# Interface mutations in a minibinder designed against molybdopterin adenylyltransferase

## The starting design

The starting design is a 75-residue minibinder, modelled against a helical surface and an adjoining loop of bacterial molybdopterin adenylyltransferase.

Target sequence: MTGAARVAVLTVSDRSFRGERADASGPAVADAARRLLDAEVVELRVVPDERDDIEWNLRRLADTGTADIVLTTGGTGLGPRDVTPQATAAVLDYEVPGLAEAMRASSRAVFAAADLSRQIAGVRSRTLIVNLPGSPRGAVECLEVVAPALPHAVATLRGEEGHPARARGSREREET

Starting binder sequence: MKYRLYIRYPDEDEYTEIGEADSFVDAYEEAEEEIERVREQGKSAWFMIKDGNFIPIWAVDSDGKAMVTLVDDER

Modelled complex:
Amino acid sequence: MTGAARVAVLTVSDRSFRGERADASGPAVADAARRLLDAEVVELRVVPDERDDIEWNLRRLADTGTADIVLTTGGTGLGPRDVTPQATAAVLDYEVPGLAEAMRASSRAVFAAADLSRQIAGVRSRTLIVNLPGSPRGAVECLEVVAPALPHAVATLRGEEGHPARARGSREREET
Amino acid sequence: MKYRLYIRYPDEDEYTEIGEADSFVDAYEEAEEEIERVREQGKSAWFMIKDGNFIPIWAVDSDGKAMVTLVDDER
């Protein structure tokens, strides 16, 4: 991966959008992205639990090339205002289901209700979009689970090649 | 990066540092515990988390309501 991954964080929360609650999930995810990925956080934004607002922001961040990764937090449960996965699915070119599977599997080890999360992940244009849970700790834990795969995903989406550092051909010279 | 947690009671002129953590989420969880203690005492207070450059990045009253004072810390 050439240069720091550029990460945008979208908090999806009616209450935070209206100023009724200070957003802690966005800052927690931004902090974790910097620590885990050496990421440059290029945007930290709160949006309401409205499909149109979520879709518009995801399309904008992907289509303008603003971010390599968009991390959303909030709106992944079973409530009537939980629409982040639907909004995300509507803008994706294709899903990357292994990321959501890994996050749910890890969360299940802590609590069974993790299986009720409707979080998804996928690609639009050259941007990876990942839904995280709404709680600050839950979002950070999910990001920790998938973070090891994200540098490779970004490099692939940027069109960067030449990895691993030891190609199979060079392995024959170093093999013993 | 260190995150620092501060409290200010209404009759005080300044915030006092009461905690420190290596991640925002750890500082946030400490803040939530302190907010609950203040509420249980029937008191009101303001809470603030500053990042490693002493920039305020999160601030609330003891009811959890967002504070709009996101000014640069002049140190």

All structures and changes in binding described here come from computation, not measurement. Target residues are always labelled as such; all others belong to the binder.

The binder's first helix supplies most of the interface. F24 lies against target A24, P27, A28 and D31, and its backbone hydrogen-bonds to that aspartate. V25 meets target P136, R137 and V140, while Y28 rests on target A24 and P136. D26 and E29 form salt bridges with target R137. Outside this helix, Y3 in the first strand hydrogen-bonds to target D31, and W58, V60 and A66 gather around A22 in the target loop.

Each variant is built on and compared with the current lead, which at first is the starting design.

## The helical face and the target loop

The Y3R/F24R/V25F variant is predicted to bind far less strongly than the current lead. It cannot be placed reliably on the target, so its contacts are unknown. Arginine at 24 plausibly suits the largely nonpolar patch poorly, and phenylalanine may crowd the site of V25, but replacing Y3 could also contribute.

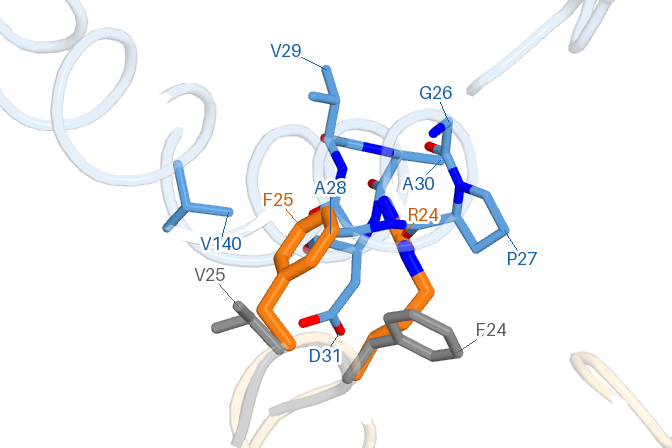
V25F and F24R, overlaid on the earlier design's pose near target P27, A28, D31 and V140, with old side chains gray, new ones orange and target residues blue. The close-ups each come from a single predicted structure, whose polar contacts are dashed; the text goes by what most predictions agree on, which may be fewer bonds.

Assessing D26E/V60R/A66L suggests poorer binding. Although E26 keeps the negative charge, it loses the salt bridge to target R137, so side-chain length may matter here. In the fourth strand, R60 gives up most of the valine's contact with target A22. L66 reaches target G19 as well as A22, without rescuing the combination.

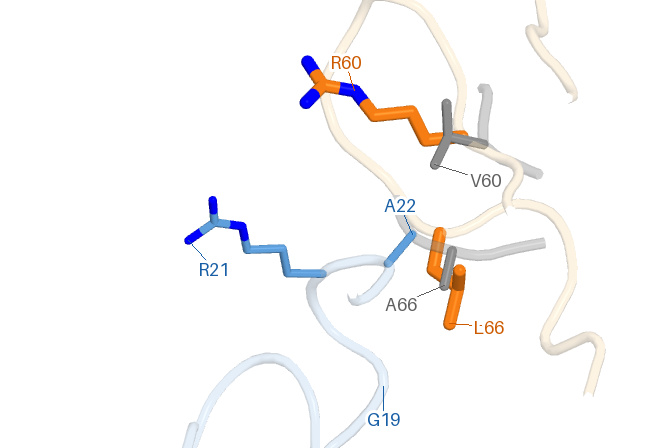
A66L and V60R beside target G19, R21 and A22.

The A59Y/G64Y/A66I variant is dropped, with much weaker predicted binding. Position 59 in the fourth strand still only grazes target A22. In the following loop, Y64 gains contact with target R21, and I66 spreads from target A22 to G19 and R21. These added contacts do not explain the loss; the binder loop may accommodate bulky residues poorly.

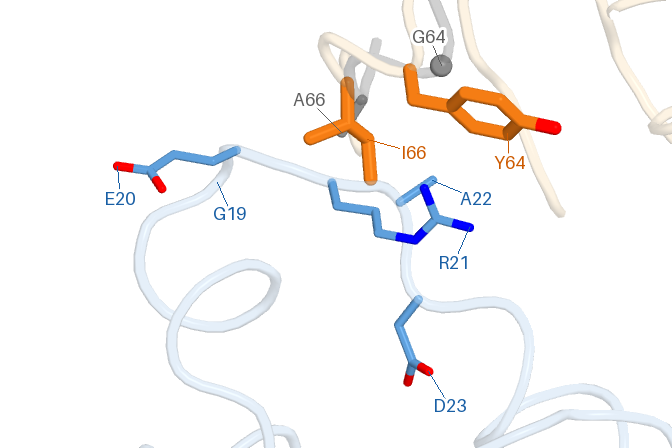
A66I and G64Y along the target loop from G19 to D23.

For Y3N/V25M/G64R, computed binding falls far below that of the current lead. The shorter N3 loses the tyrosine's hydrogen bond and packing with target D31. M25 retains the valine's partners and adds target A28, while R64 remains marginal to the target loop. Loss of the Y3 interaction is a plausible cause, though it is not isolated.

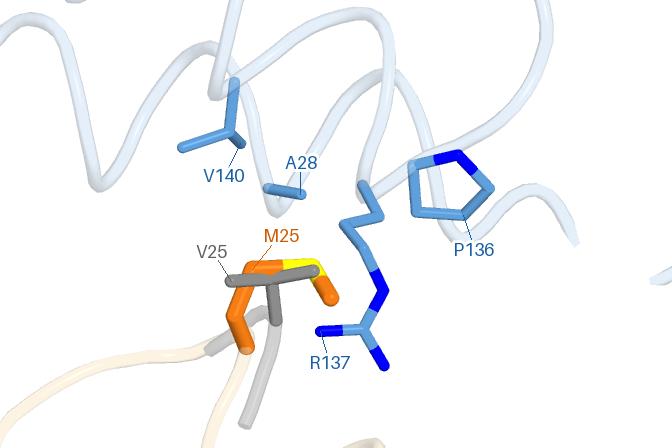
V25M among target A28, P136, R137 and V140.

## The charged rim and neighboring positions

Evaluating S23D/I55R/M67A suggests essentially unchanged binding, and the current lead stays. In the loop before the first helix, S23 has only glancing contacts. D23 forms a salt bridge with target R35 but also sits near the negative charge of target D31, so attraction and repulsion may cancel. Loop positions 55 and 67 make no lasting target contact before or after mutation.

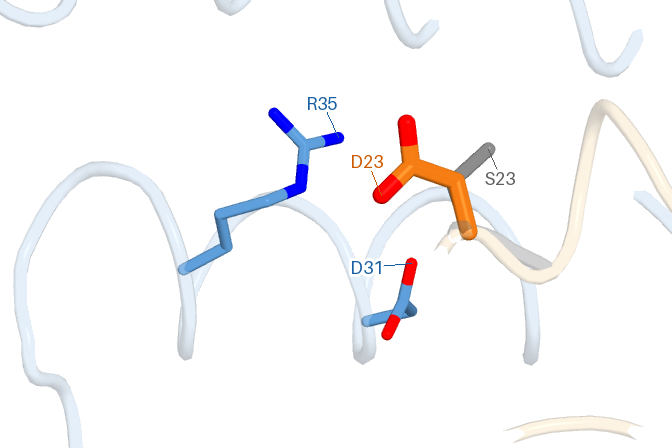
S23D with target D31 and R35.

The I57K/M67A/T69N variant brings no clear predicted gain or loss and is not retained. Position 57 in the fourth strand only brushes target P27 as either isoleucine or lysine. Position 67 and position 69, in the second helix, stay outside the interface, consistent with the neutral result.

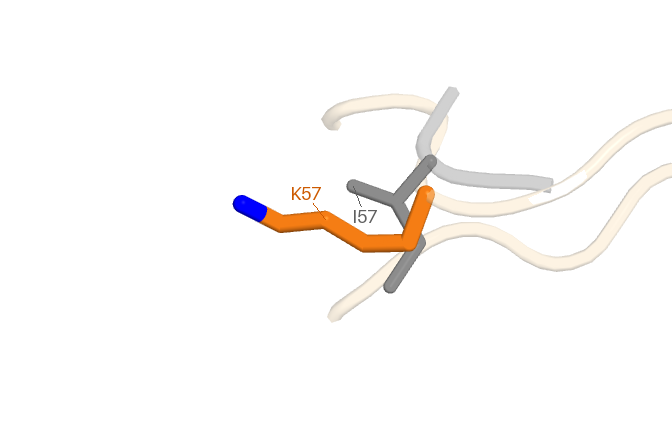
I57K, with no target residue near enough to be shown.

The D22N/D26E/A59I variant is expected to bind less strongly than the current lead. Loop position 22 remains at the edge of target R35, as does position 59 at target A22. E26 again loses the salt bridge to target R137. Its recurrence in a weaker variant suggests that the shorter aspartate places its carboxylate better.

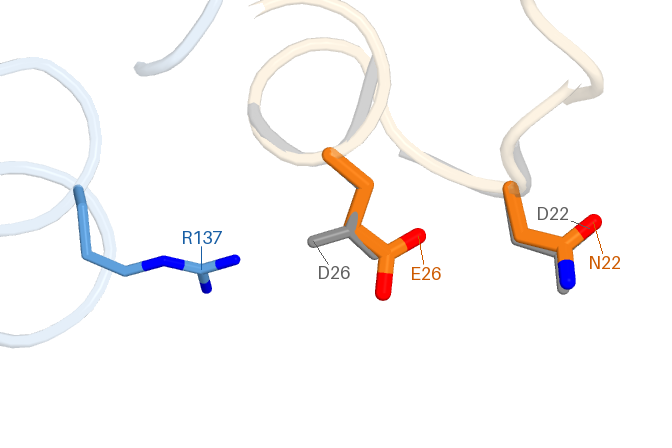
D26E and D22N with target R137.

Modelling Y3F/V25E/V60L suggests much poorer binding, and no dependable bound arrangement emerges. E25 puts a charge where valine lay against target P136 and V140, which is probably costly even with target R137 nearby. F3 also lacks the hydroxyl for bonding to target D31, and the effect of enlarging V60 beside target A22 cannot be separated.

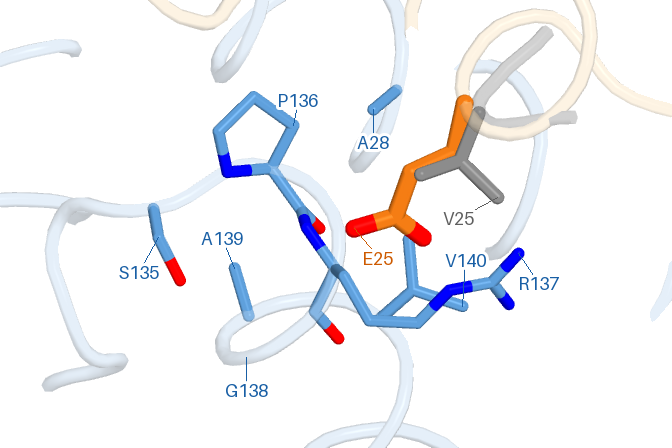
V25E, overlaid on the earlier design's pose near target A28, P136, R137 and V140.

The S23E/K43E/K65R variant is kept: it is predicted to bind better and becomes the current lead. Unlike serine, E23 lies against target R35 and forms a salt bridge with it, though close to the like charge of target E144. Loop position 43 stays off the interface, and R65, like the lysine before it, only skims target E20. Glutamate may reach the arginine while avoiding the repulsion from target D31 that D23 met, but the accompanying mutations differ.

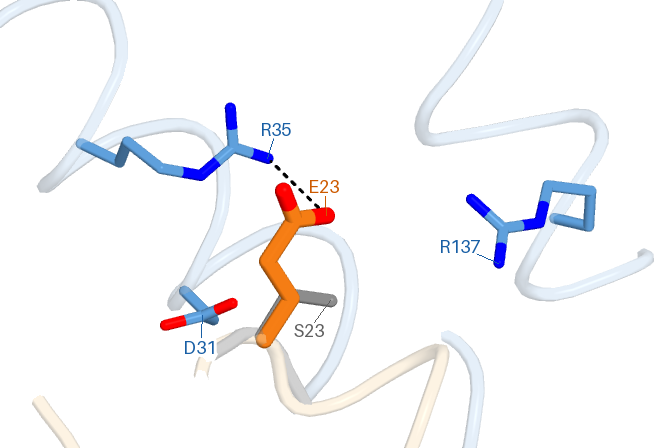
S23E with target D31, R35 and R137.

With E23Q/E29Q/A59K, modelled binding is weaker than in the current lead. Q23 still touches target R35, but a hydrogen bond replaces the salt bridge. Q29 loses the salt bridge to target R137, and K59 remains peripheral to target A22. Because glutamine nearly matches glutamate in size, the result points to a role for charge.

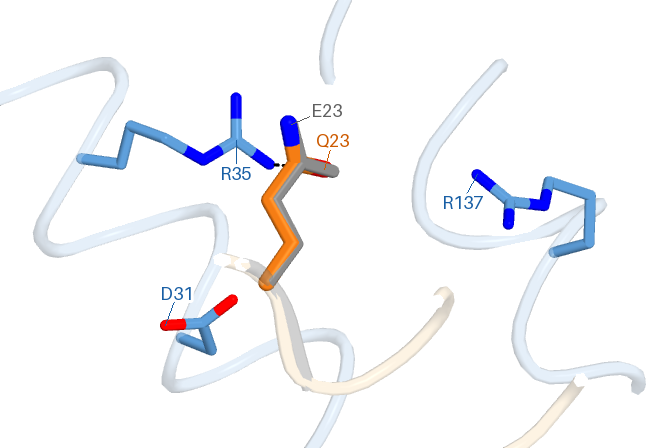
E23Q with target D31, R35 and R137.

## The first helix and the fourth strand

Assessing F24G/V60L/A66G suggests far poorer binding, with no trustworthy placement of the binder. Glycine removes the ring that covered target A24, P27, A28 and D31, and may also destabilize the first helix. G66 removes the methyl group from a residue lying against target R21 and A22, whereas V60 had little target contact in this lead. Lost nonpolar packing is a likely explanation.

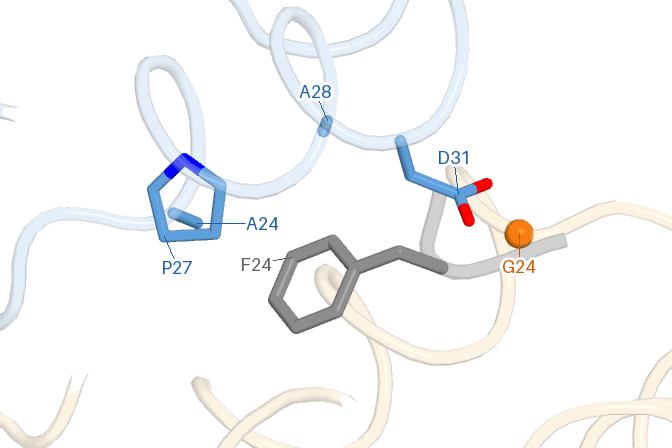
F24G with target A24, P27, A28 and D31.

The D26G/E29R/A59K variant is discarded, as its predicted binding is far worse. Neither G26 nor R29 holds a target contact, so the salt bridges to target R137 disappear, and R29 may repel that arginine. K59, like alanine, scarcely meets target A22.

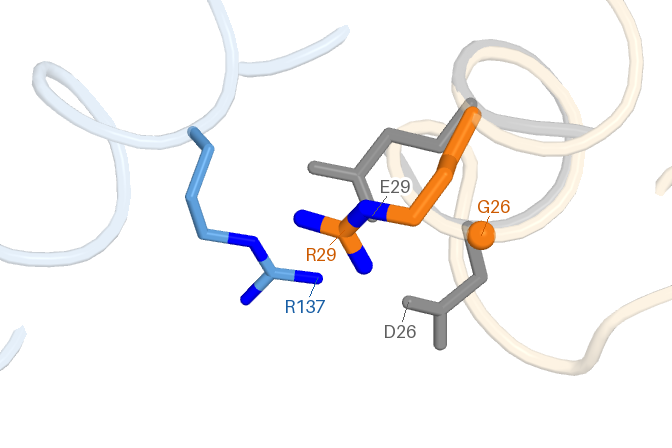
E29R and D26G with target R137.

The Y3F/V25D/Y28I variant is computed to bind much less strongly than the current lead. Its position on the target is uncertain, as it was with V25E, which supports the inference that an acid is unsuitable beside target P136 and V140. Both variants also carry Y3F, however, and this one removes the aromatic ring facing target A24 and P136.

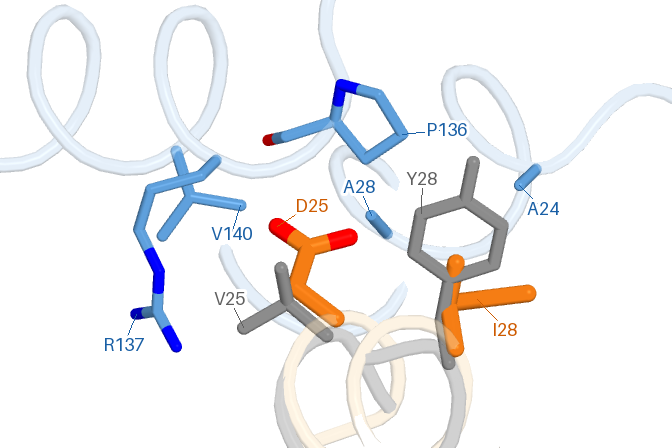
V25D and Y28I, overlaid on the earlier design's pose near target A24, A28, P136, R137 and V140.

Evaluating Y28F/V60A/M67L suggests better binding, and this variant becomes the current lead. F28 keeps the contacts with target A24 and P136, so the tyrosine hydroxyl appears dispensable. A60 remains marginal to target A22, and L67 stays off the interface. The new contacts arise at unmutated residues: G64 and A66 form backbone-to-backbone hydrogen bonds with target A22 and G19, respectively, and R65 settles against target E20. Smaller side chains at 28 and 60 may let the loops approach, although no single mutation can be credited.

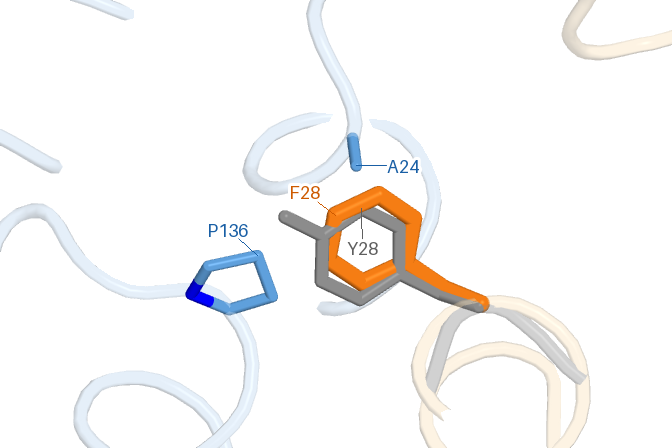
Y28F against target A24 and P136.

## The loop contact and the periphery

The D22E/W46Y/P56A variant is dropped, with far weaker predicted binding. Loop positions 22 and 56 and third-strand position 46 have no persistent target contact in either design. Even so, R65 loses its packing with target E20, and A66 loses its hydrogen bond and packing with target G19. The effect is presumably indirect, perhaps because W46 or P56 supports the binder's shape.

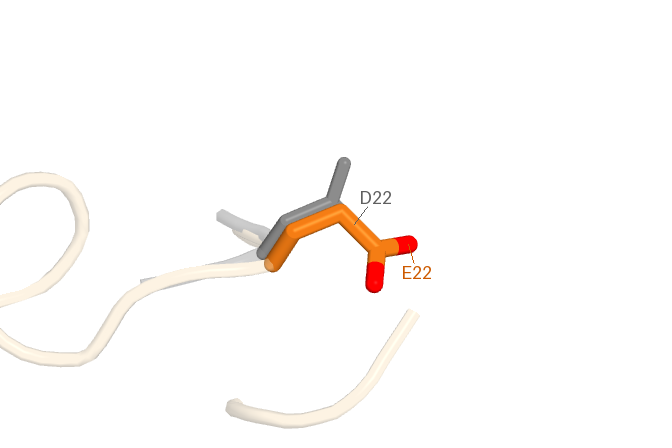
D22E, with no target residue close enough to appear.

For Y3F/F28L/G64M, binding is predicted to be far weaker than in the current lead. F3 still rests against target D31 but no longer hydrogen-bonds to it. L28 keeps target A24 and P136 as partners, and M64 keeps the backbone bond to target A22. The missing hydroxyl is the visible loss, but leucine may fill its site less well, and methionine may strain a loop suited to glycine.

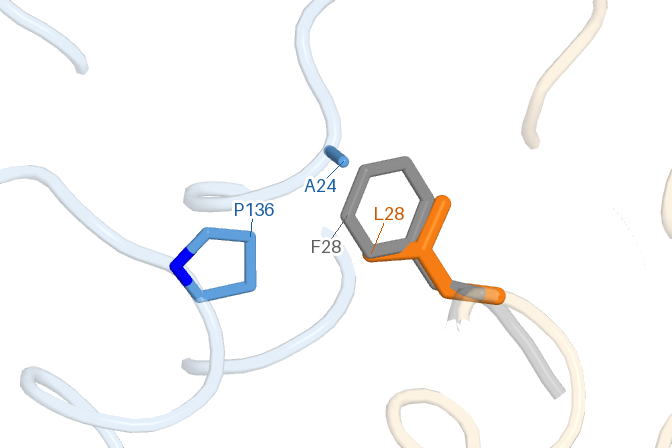
F28L against target A24 and P136.

Modelling K2I/I57V/V68Q suggests better binding, making this variant the current lead. V57, like isoleucine, only grazes target P27. Position 2 near the N terminus and position 68 in the second helix have no stable target contact before or after. The contacts do not account for the improvement.

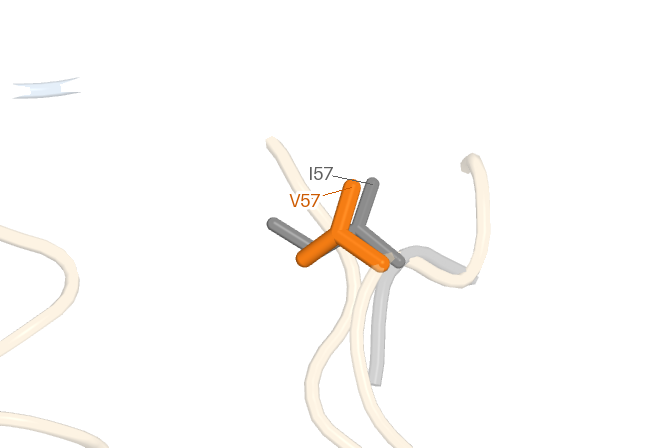
I57V, with no target residue within drawing range.

## The assembled interface

The best design overall carries S23E/K43E/K65R, Y28F/V60A/M67L and K2I/I57V/V68Q. It is predicted to bind far better than the starting design, and its interface is modelled with confidence.

Final binder sequence: MIYRLYIRYPDEDEYTEIGEADEFVDAFEEAEEEIERVREQGESAWFMIKDGNFIPVWAADSDGRALQTLVDDER

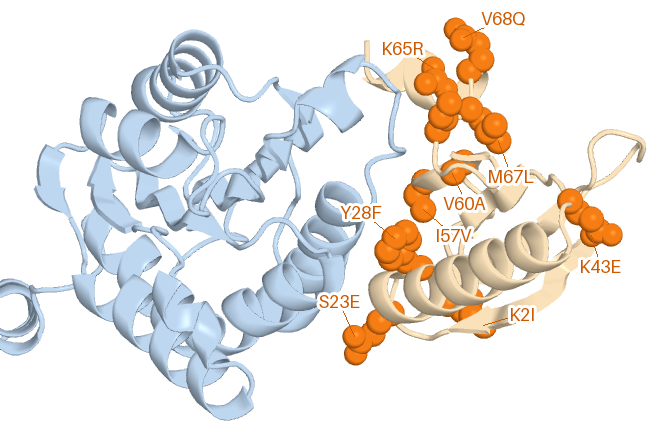
The final complex, with the target pale blue, the binder pale orange and side chains that differ from the start as orange spheres.

The predictions favor a nonpolar helical center: phenylalanine at 24 over target A24, P27 and A28, a compact valine at 25 beside target P136, and an aromatic ring at 28. Around it they favor tyrosine at 3 for hydrogen bonding to target D31, glutamate at 23 for target R35, and aspartate at 26 with glutamate at 29 for target R137. At the target loop, W58 covers target A22 and A24 and hydrogen-bonds to the backbone of target A22. R65 lies against target E20, and small residues at 60, 64 and 66 accompany direct backbone pairing.

Because mutations come in groups, individual preferences remain inferences. Taken together, the predictions disfavor charge at 24 or 25, loss of the F24 ring or Y3 hydroxyl, lengthening D26, neutralizing or reversing the acids facing the target arginines, adding bulk against the target loop, and disturbing the residues that may hold the binder's own loop in place.